# Reading a PhnG interface through an antibody's loops

## How the starting design sits

The target is PhnG, from Bacillota, a component of the carbon–phosphorus lyase system that lets bacteria use phosphonates; the chain shown may be one domain of it. The binder is an antibody Fv with a heavy chain (HC) and a light chain (LC), each numbered sequentially from its first residue.

Target: MRRRERTEILIQGSEDIAKEFAKEIAMKYKVTVIQKPESALVLLKTRETAKKSLFYLGEMLVTECTVQIQDSIGIGIVKGHREELAQSLAIIDAAYQADLGETRLWSHALENEKKNIQKNLQELNRSILRTKVNFETMDVQ

Starting design: VH: QVKLVESGGGVVQPGRSLRLSCEASGFDLDIYNTHWVRQAPGKGLEWVAVISAVLNLKYYADSVKGRFTISRDNSKNTVFMQMDSLRAEDTAVYYCHRETEKPGGYFDYWGQGTLVTVSS VL: DIQMTQSPSTLSASVGDRVTITCRASQSISSNLAWYQQKAGKAPKLLIYKASSLQSGVPSRFSGSGSETDFTLTISSLQPDDVATYYCQQSLDPRLTFGQGTKVEIK

Here is the predicted structure of the unmutated complex.
């Protein structure tokens, strides 16, 4: 499982999974906080095709955290004001970078959560399509 | 000093039950993942089960799933394996191991194991 | 389960020969592979971890190579003390699996 996919599962899935994994690591290994969970603004940009210029669309609030386990750096970044999740993601990321044995046993829990996320997304899409059809048949002016 | 001692092996008839113990000294079992690995006489190594340290995640080989149960008693610093519905193919020396920390997933220490013989 | 296939099953060689044992995984395991040595009547001993890292106290004539699905254990100059059965083991999946073993003998 790649780093990006793992992080997406932990963000989109149950927050309890990330918290439990981070707790397991923190109870056994020394976690050094390099950057405490802090809010930051990320600039949203797009390129206007006709003039090839960059347009500033706005700002997105993120929470970021950086930790170190042994010689390995872990980074947690998540949309919104979510300090605990950002720290949990950073700890988990550092644990994978350090190749800790605990991460090996997480794989089946992550695969199960991936399936749950996919199932929930499919149910949401069906609900959206049902609503769209109803709006179109109403023939609103 | 790190030490793991397996016990509880013996001779039993098919269909009976047996409980293996793995007592640790020199380290805490609630910190390390603990595995059972077995070796039938004259045969190769077969991984059997694991219990994770903190989260109590448990995994089993298909050959024993539904019949064997791994558990831990931290007050005794001991991991157990309850073996139910034993079959002749379960005859083996059973080893318990703690998993390496970094990198994880290897076995750098092996004890003598405990022999389980399942025969009529 | 990730299947591990070793080759050959038995190998006979002379003292001083270069010996090569292979291990193939049924899917990519990156470098998550170990080699163990087991002498008759003894418990196994870890030789190589993470495909190519030599465990402390293991003679330098042992080496490991490979990644993904194909792995090799090499003994550069076979010694009488190397008579043993050798096992590979994948560590990617929580449900560990071993190869069936390779018995190394002296001619």
């Amino acid at each position: 499982m790649r780093r990006r996919e793992r992080t997406e599962i932990l963000i989109q899935g149950s927050e309890d999974i990330a918290k439990e994994f981070a707790k397991e690591i923190a109870m056994k290994y020394k976690v050094t906080v390099i950057q405490k969970p802090e809010s930051a603004l990320v600039l949203l940009k797009t390129r206007e095709t006709a003039k090839k210029s960059l347009f500033y669309l706005g700002e997105m609030l993120v929470t970021e955290c950086t930790v170190q386990i042994q010689d390995s750096i872990g980074i947690g970044i998540v949309k919104g004001h979510r300090e605990e999740l950002a720290q949990s993601l950073a700890i988990i990321d550092a644990a994978y970078q350090a190749d800790l044995g605990e991460t090996r046993l997480w794989s089946h829990a992550l695969e199960n959560e991936k399936k749950n996320i996919q199932k929930n997304l499919q149910e949401l899409n069906r609900s959206i399509l049902r609503t769209k059809v109803n709006f179109e048949t109403m023939d609103v002016q | 000093q790190v030490k793991l001692v397996e016990s509880g092996g013996g001779v039993v008839q098919p269909g009976r039950s047996l409980r293996l113990s793995c007592e640790a000294s020199g380290f805490d079992l609630d910190i390390y993942n603990t595995h059972w690995v077995r070796q039938a006489p004259g045969k190769g190594l077969e991984w059997v089960a694991v219990i994770s340290a903190v989260l109590n995640l448990k995994y089993y080989a298909d050959s024993v799933k539904g019949r064997f149960t791994i558990s831990r008693d931290n007050s005794k610093n001991t991991v157990f394996m309850q073996m139910d519905s034993l079959r002749a193919e379960d005859t083996a020396v059973y080893y318990c191991h703690r998993e390496t920390e970094k990198p994880g997933g290897y076995f750098d220490y092996w004890g003598q194991g405990t022999l389980v013989t399942v025969s009529s | 389960d990730i299947q591990m296939t070793q080759s050959p099953s038995t190998l006979s060689a002379s003292v001083g020969d270069r010996v090569t044992i292979t291990c193939r995984a049924s899917q990519s395991i990156s470098s998550n592979l170990a080699w163990y040595q087991q002498k008759a009547g003894k418990a196994p001993k870890l030789l190589i971890y993470k495909a190519s890292s030599l465990q402390s106290g293991v003679p330098s004539r042992f080496s490991g190579s490979g990644s993904e699905t194909d792995f090799t254990l090499t003994i550069s100059s076979l010694q009488p003390d190397d008579v043993a059965t050798y096992y590979c083991q994948q560590s990617l999946d929580p449900r560990l699996t071993f190869g069936q073993g390779t018995k190394v003998e002296i001619k």

No measured affinities support what follows: structures and binding outcomes alike are computed predictions.

In its modelled pose, the starting design sat on helical residues around target E20 to K28 and G101 to H108, plus nearby loops. In CDR-H1, HC I31 packed on target K28. In CDR-H2, HC V54 and L55 lay along E24, while L57 and Y59 covered L105. In CDR-H3, HC E99 paired with target R104, and E101 with K28. The light chain added a salt bridge from K50 to target D99, backbone hydrogen bonds to R104, and packing by P94 on L105.

## CDR-H2 over E24 and L105

The first mutant carried three HC substitutions in CDR-H2: V to A at position 54, L to E at 55 and Y to F at 59. V54 had packed on target E24 and M27, and L55 on E20, F21 and E24. Y59 had packed on L105 and H108, and its side chain hydrogen-bonded to the backbone of L105. Together the changes seemed to hurt predicted binding, and badly, so the starting design remained the current lead. The model gave no dependable pose, so any new contacts are unknown. One likely contributor is E55, which would put negative charge beside target E20 and E24.

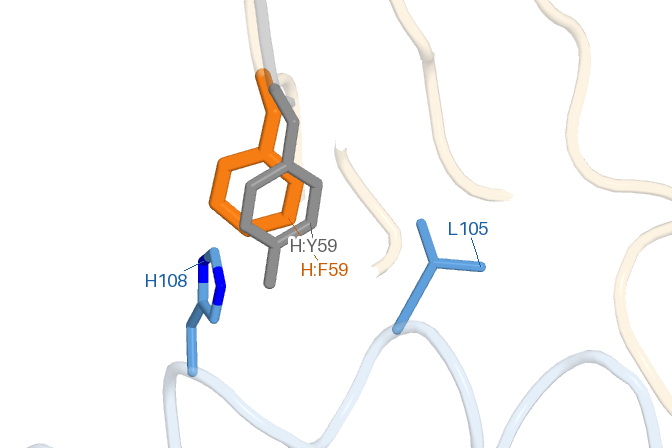
HC Y to F at position 59, laid onto the earlier design's pose, with the old side chain gray, the new one orange, and target L105 and H108 blue. The close-ups each come from a single predicted structure, whose polar contacts are dashed; the text follows the consensus of the predictions, so the two can differ.

The second mutant combined HC L to V at position 55 and Y to N at 59 with LC D to Y at 93, in CDR-L3. The first two positions had the contacts just described; LC D93 had made a backbone hydrogen bond to target R104. Applied to the current lead, this set was predicted to disfavor binding strongly, and it was dropped. Again the placement was unreliable. N59 probably offered less surface to L105 and H108 than the aromatic Y, though the three changes cannot be separated.

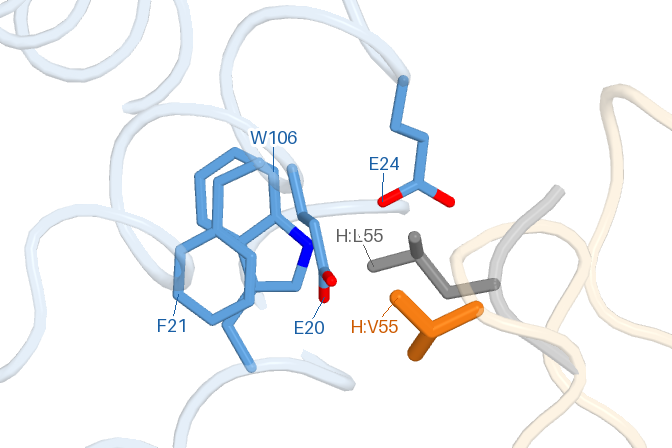
HC L to V at position 55, laid onto the earlier design's pose, with target E20, F21, E24 and W106.

## CDR-H3 beside K28, Q70 and D99

The next mutant changed HC E to M at position 101, HC K to T at 102 and LC L to D at 92. E101 had packed on and salt-bridged target K28, and shared a backbone-to-backbone hydrogen bond with G101. K102 had hydrogen-bonded to Q70, and LC L92 had only grazed R104. Predicted binding improved, tentatively, and all three substitutions were carried forward. M101 kept the bond to G101 and now packed on target Y29; T102 kept its bond to Q70 and packed there too. LC D92 had no steady contact. Nearby, LC P94 gained a backbone hydrogen bond to R104 as S91 lost one, and LC R95 left H108. The apolar M against aromatic Y29 may have made up for the lost salt bridge.

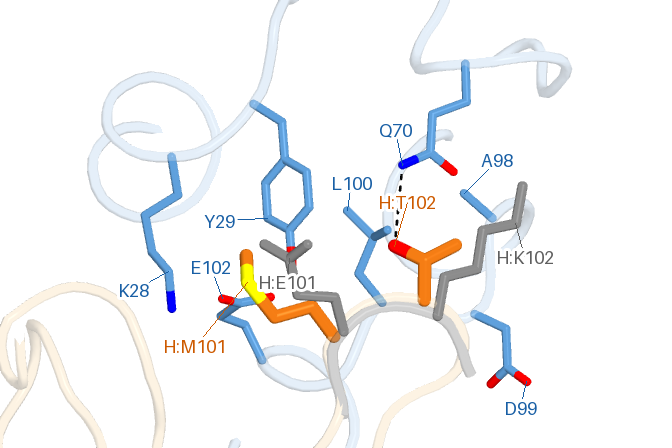
HC E to M at position 101 and K to T at 102, with target K28, Y29, Q70, A98, D99, L100 and E102.

Then came HC V to Q at position 54 with HC P to R at 103. In the current lead, V54 packed on target E24, M27 and K28, while P103 lightly touched D99. Edited this way, the binder was expected to bind the target far less strongly, so the lead stood. No trustworthy pose emerged. An R near D99 should be welcome on charge alone, so the contacts leave this result unexplained.

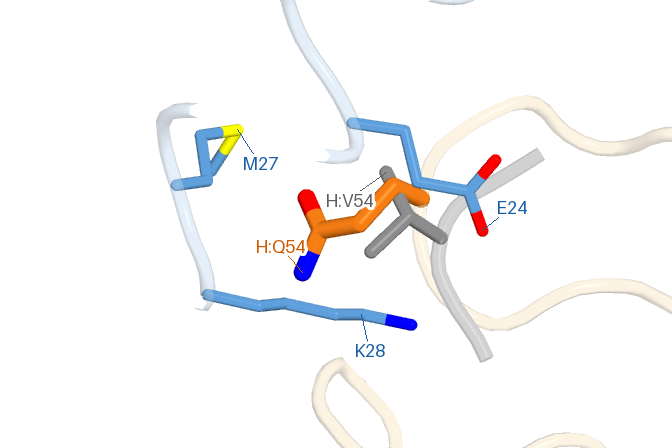
HC V to Q at position 54, with target E24, M27 and K28.

Another mutant paired the same V to Q at HC position 54 with HC T to D at 100 and G to H at 104. T100 had no steady contact, and G104 only brushed target D99, L100 and G101. The combination seemed to hurt predicted binding, though less drastically, and the current lead was kept. Q54 still packed on E24 and M27 but not K28; D100 reached nothing steadily, and H104 made only slight contacts. HC M101 lost its backbone bond to target G101, and LC P94 its bond to R104. The bulk of H in place of G may have disturbed the loop.

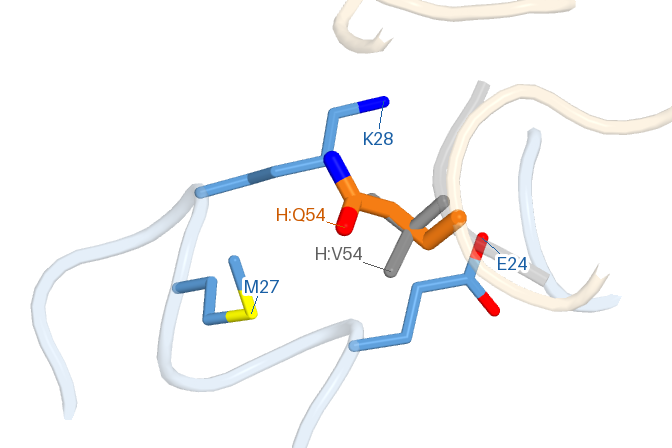
HC V to Q at position 54 in this second combination, with target E24, M27 and K28.

## The E20 to K28 helix and its neighbors

Here HC V to Q at position 54 was joined by HC L to T at 55, where L55 had packed on target E20, F21 and E24. Applied to the current lead, the pair was predicted to disfavor binding, by a clear but not extreme margin, and was not retained. Q54 held all three of V54's contacts, whereas T55 kept only E24. The smaller, more polar T probably covered the helix less well.

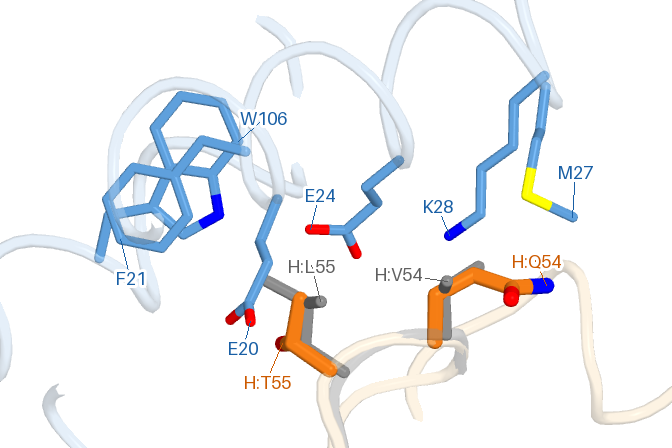
HC V to Q at position 54 and L to T at 55, with target E20, F21, E24, M27, K28 and W106.

The following mutant put HC V to Q at position 54 together with HC A to P at 53 and LC N to K at 32, in CDR-L1. A53 had slight contact with target K28, and LC N32 with D99. Predicted binding improved, tentatively, making this the current lead. Q54 now packed on E24 alone, P53 lightly touched E24 and K28, and K32 stayed near D99. Elsewhere, the side chains of HC N33 and Y59 gained hydrogen bonds to the backbones of target G101 and H108, and HC E99 packed on R104. The light chain lost K50's salt bridge to D99 and P94's bond to R104. K32's positive charge near D99 may have helped offset that loss, but no single substitution can be credited.

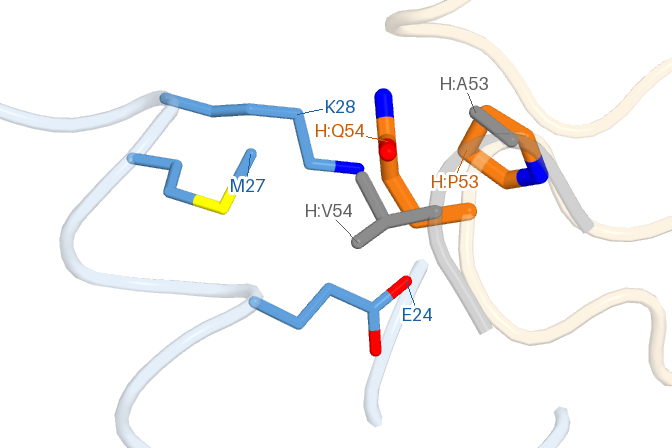
HC A to P at position 53 and V to Q at 54, with target E24, M27 and K28.

## Around L105, from CDR-H2 to CDR-L3

One mutant took HC S to K at position 52, HC L to M at 57 and LC P to D at 94. S52 had grazed target L105, L57 had packed on L105 and W106, and LC P94 on L105. With these changes the binder was expected to bind the target far less strongly, and the lead was unchanged. The pose could not be relied on. D94 would set a charge against apolar L105, a plausible part of the cost.

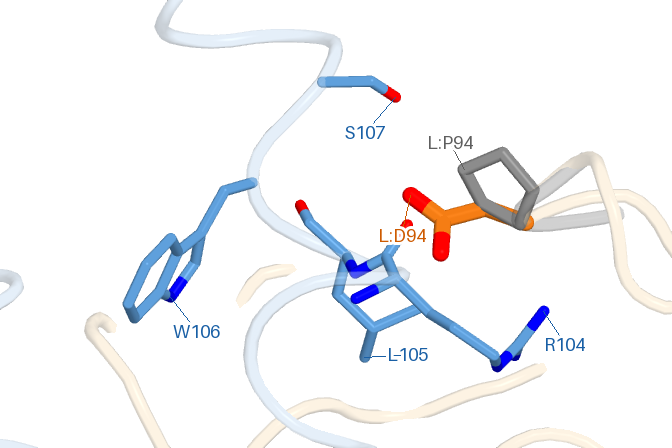
LC P to D at position 94, laid onto the earlier design's pose, with target R104, L105, W106 and S107.

The next combined HC H to A at position 35, S to N at 52 and G to Y at 104. H35 had lightly touched target R104, S52 had grazed L105, and G104 had shared a backbone-to-backbone hydrogen bond with D99. The set seemed to hurt predicted binding severely and was discarded. No confident placement was available to inspect. Y is much larger than G, and may not have fitted beside D99.

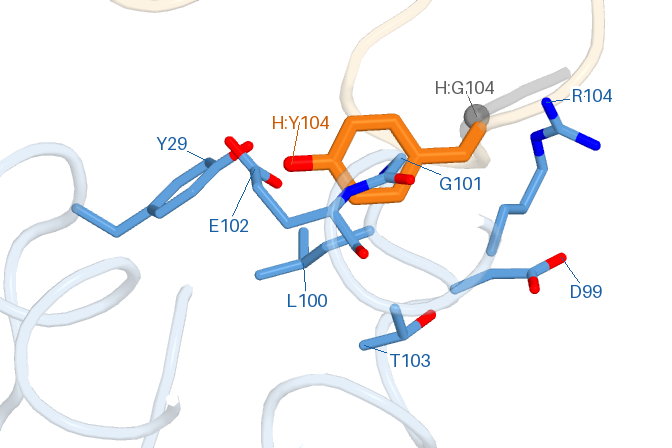
HC G to Y at position 104, laid onto the earlier design's pose, with target Y29, D99, L100, G101, E102, T103 and R104.

HC L to F at position 55 was then tried with LC L to Y at 96. L55 was packing on target F21 and E24; LC L96 barely met R104. Applied to the current lead, this pair was predicted to disfavor binding by a large margin, and it went no further. F55 packed on E20 and E24 but lost F21, and Y96 packed on R104. HC G104 gained a backbone bond to R104, while HC E99's packing and LC D93's backbone bond there disappeared. F55 may have suffered from facing two acidic residues, but these modest shifts do not fully explain so large a drop.

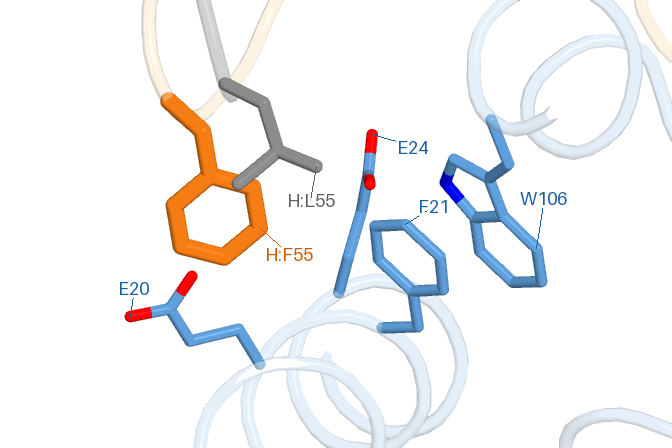
HC L to F at position 55, with target E20, F21, E24 and W106.

## The R104 and D99 surface

A further mutant changed HC S to F at position 52, Q to Y at 54 and P to R at 103. S52 had grazed target L105, Q54 had packed on E24, and P103 on D99. Predicted binding was reduced, tentatively but heavily, and the lead held. No new contacts could be read with confidence. Bulk at position 52 may be poorly tolerated, since K, N and F are all larger than S, though none was tested alone.

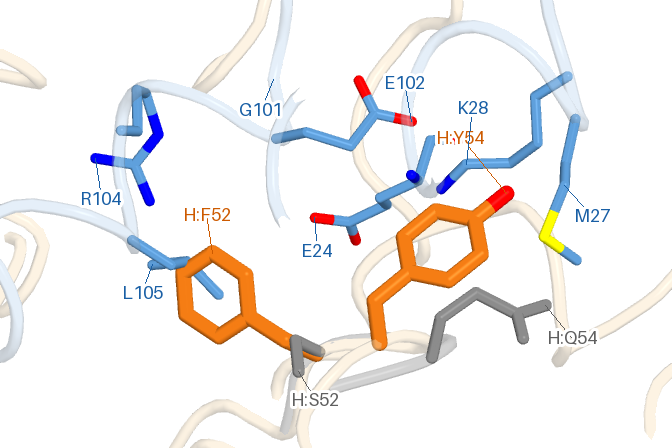
HC S to F at position 52 and Q to Y at 54, laid onto the earlier design's pose, with target E24, M27, K28, G101, E102, R104 and L105.

Next, HC E to L at position 99 accompanied LC P to Y at 94. E99 had packed on and salt-bridged target R104, and LC P94 had packed on L105. So edited, the binder was expected to bind the target far less strongly, and neither change was kept. The pose was again uncertain. L cannot supply the negative charge that had paired with R104, a likely contributor.

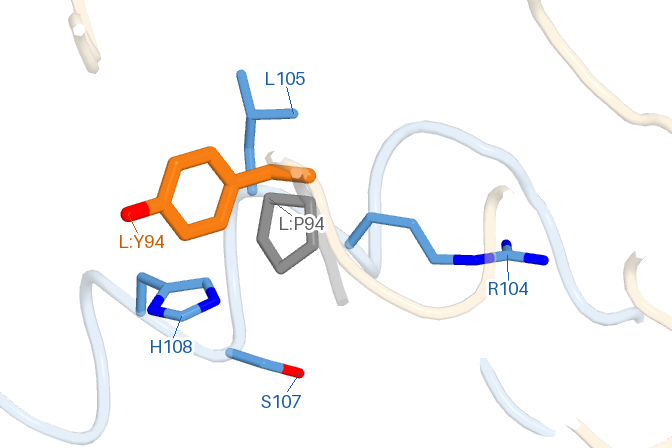
LC P to Y at position 94, with target R104, L105, S107 and H108.

## CDR-H1, CDR-L3 and the tip of CDR-H3

This mutant changed HC I to L at position 31 and LC D to Y at 92. I31 had packed on target K28, and D92 had no steady contact. The pair seemed to help predicted binding, and it became the current lead. L31 kept the packing and added a backbone hydrogen bond to K28, while the side chain of Y92 hydrogen-bonded to the backbone of target M1. LC K32 now formed a salt bridge with D99. HC M101 moved its packing from Y29 to G101 and E102, and T102 lost its bond to Q70. The larger Y92 probably found a contact that D92 had not.

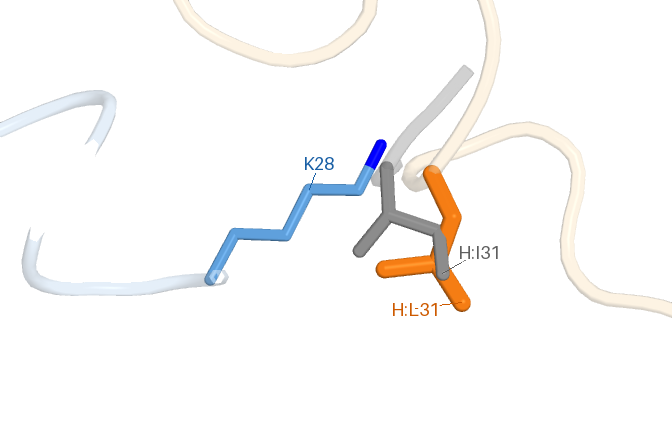
HC I to L at position 31, with target K28.

Finally, HC P to R at position 103 and G to H at 104 were combined with LC Q to E at 55. P103 had packed on target D99, G104 had bonded backbone-to-backbone with it, and LC Q55 had touched nothing steadily. Applied to the current lead, the set was predicted to disfavor binding strongly, so the lead stood. R103 and LC E55 had no steady contacts; H104 packed on G101 and E102. HC P53, L57 and M101 gained packing on target E24, A109 and K28 respectively, but L31 lost K28, and N33 lost both G101 and L105. The bulk of H104 may have shifted the loop.

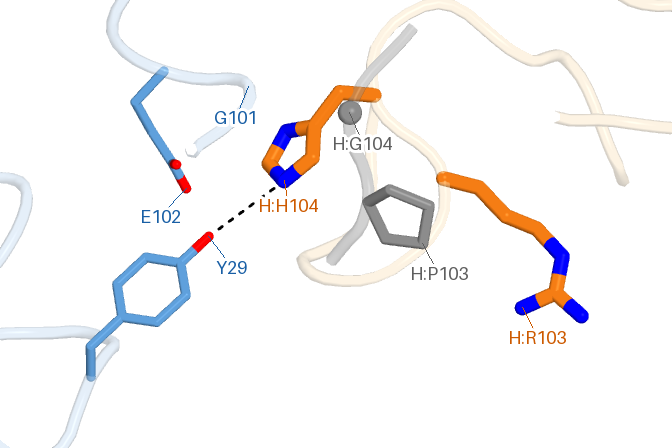
HC P to R at position 103 and G to H at 104, with the old binder laid onto the new pose and target Y29, G101 and E102 drawn.

## The resulting design

The best design was the mutant with HC L31 and LC Y92, built on the earlier gains. It was predicted to bind far better than the start, with a confident modelled interface.

Final design: VH: QVKLVESGGGVVQPGRSLRLSCEASGFDLDLYNTHWVRQAPGKGLEWVAVISPQLNLKYYADSVKGRFTISRDNSKNTVFMQMDSLRAEDTAVYYCHRETMTPGGYFDYWGQGTLVTVSS VL: DIQMTQSPSTLSASVGDRVTITCRASQSISSKLAWYQQKAGKAPKLLIYKASSLQSGVPSRFSGSGSETDFTLTISSLQPDDVATYYCQQSYDPRLTFGQGTKVEIK

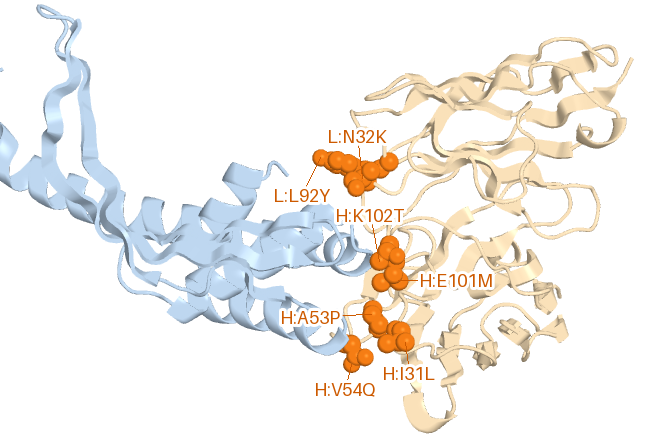
The whole final complex, with the target pale blue, the binder pale orange, and side chains that differ from the start as orange spheres.

## What this target wants from a binder

The predictions favor an apolar L at HC position 55 over target E20, F21 and E24: E, V, T and F all appeared only in losing mutants, always with other changes. They likewise favor keeping Y at HC 59, which combines an aromatic surface for L105 and H108 with hydrogen bonds to their backbones. L at HC 57 and P at LC 94 complete the cover over L105.

Charge matters most plausibly at two places: an acid at HC 99 for target R104, and a base at LC 32 for D99. At HC 101, apolar M was accepted in place of a salt-bridging E, so not every charge pair needs preserving. L at HC 31 suits K28, and Y at LC 92 can reach M1, though these two arrived together.

The predictions advise against bulk at HC 52 and 104, and against R at HC 103, which lost in three different combinations. Q at HC 54 depended on its company: it lost in three mutants, then was carried forward alongside P53 and LC K32. Because nearly every lesson comes from combined substitutions, each is best treated as a hypothesis to test singly.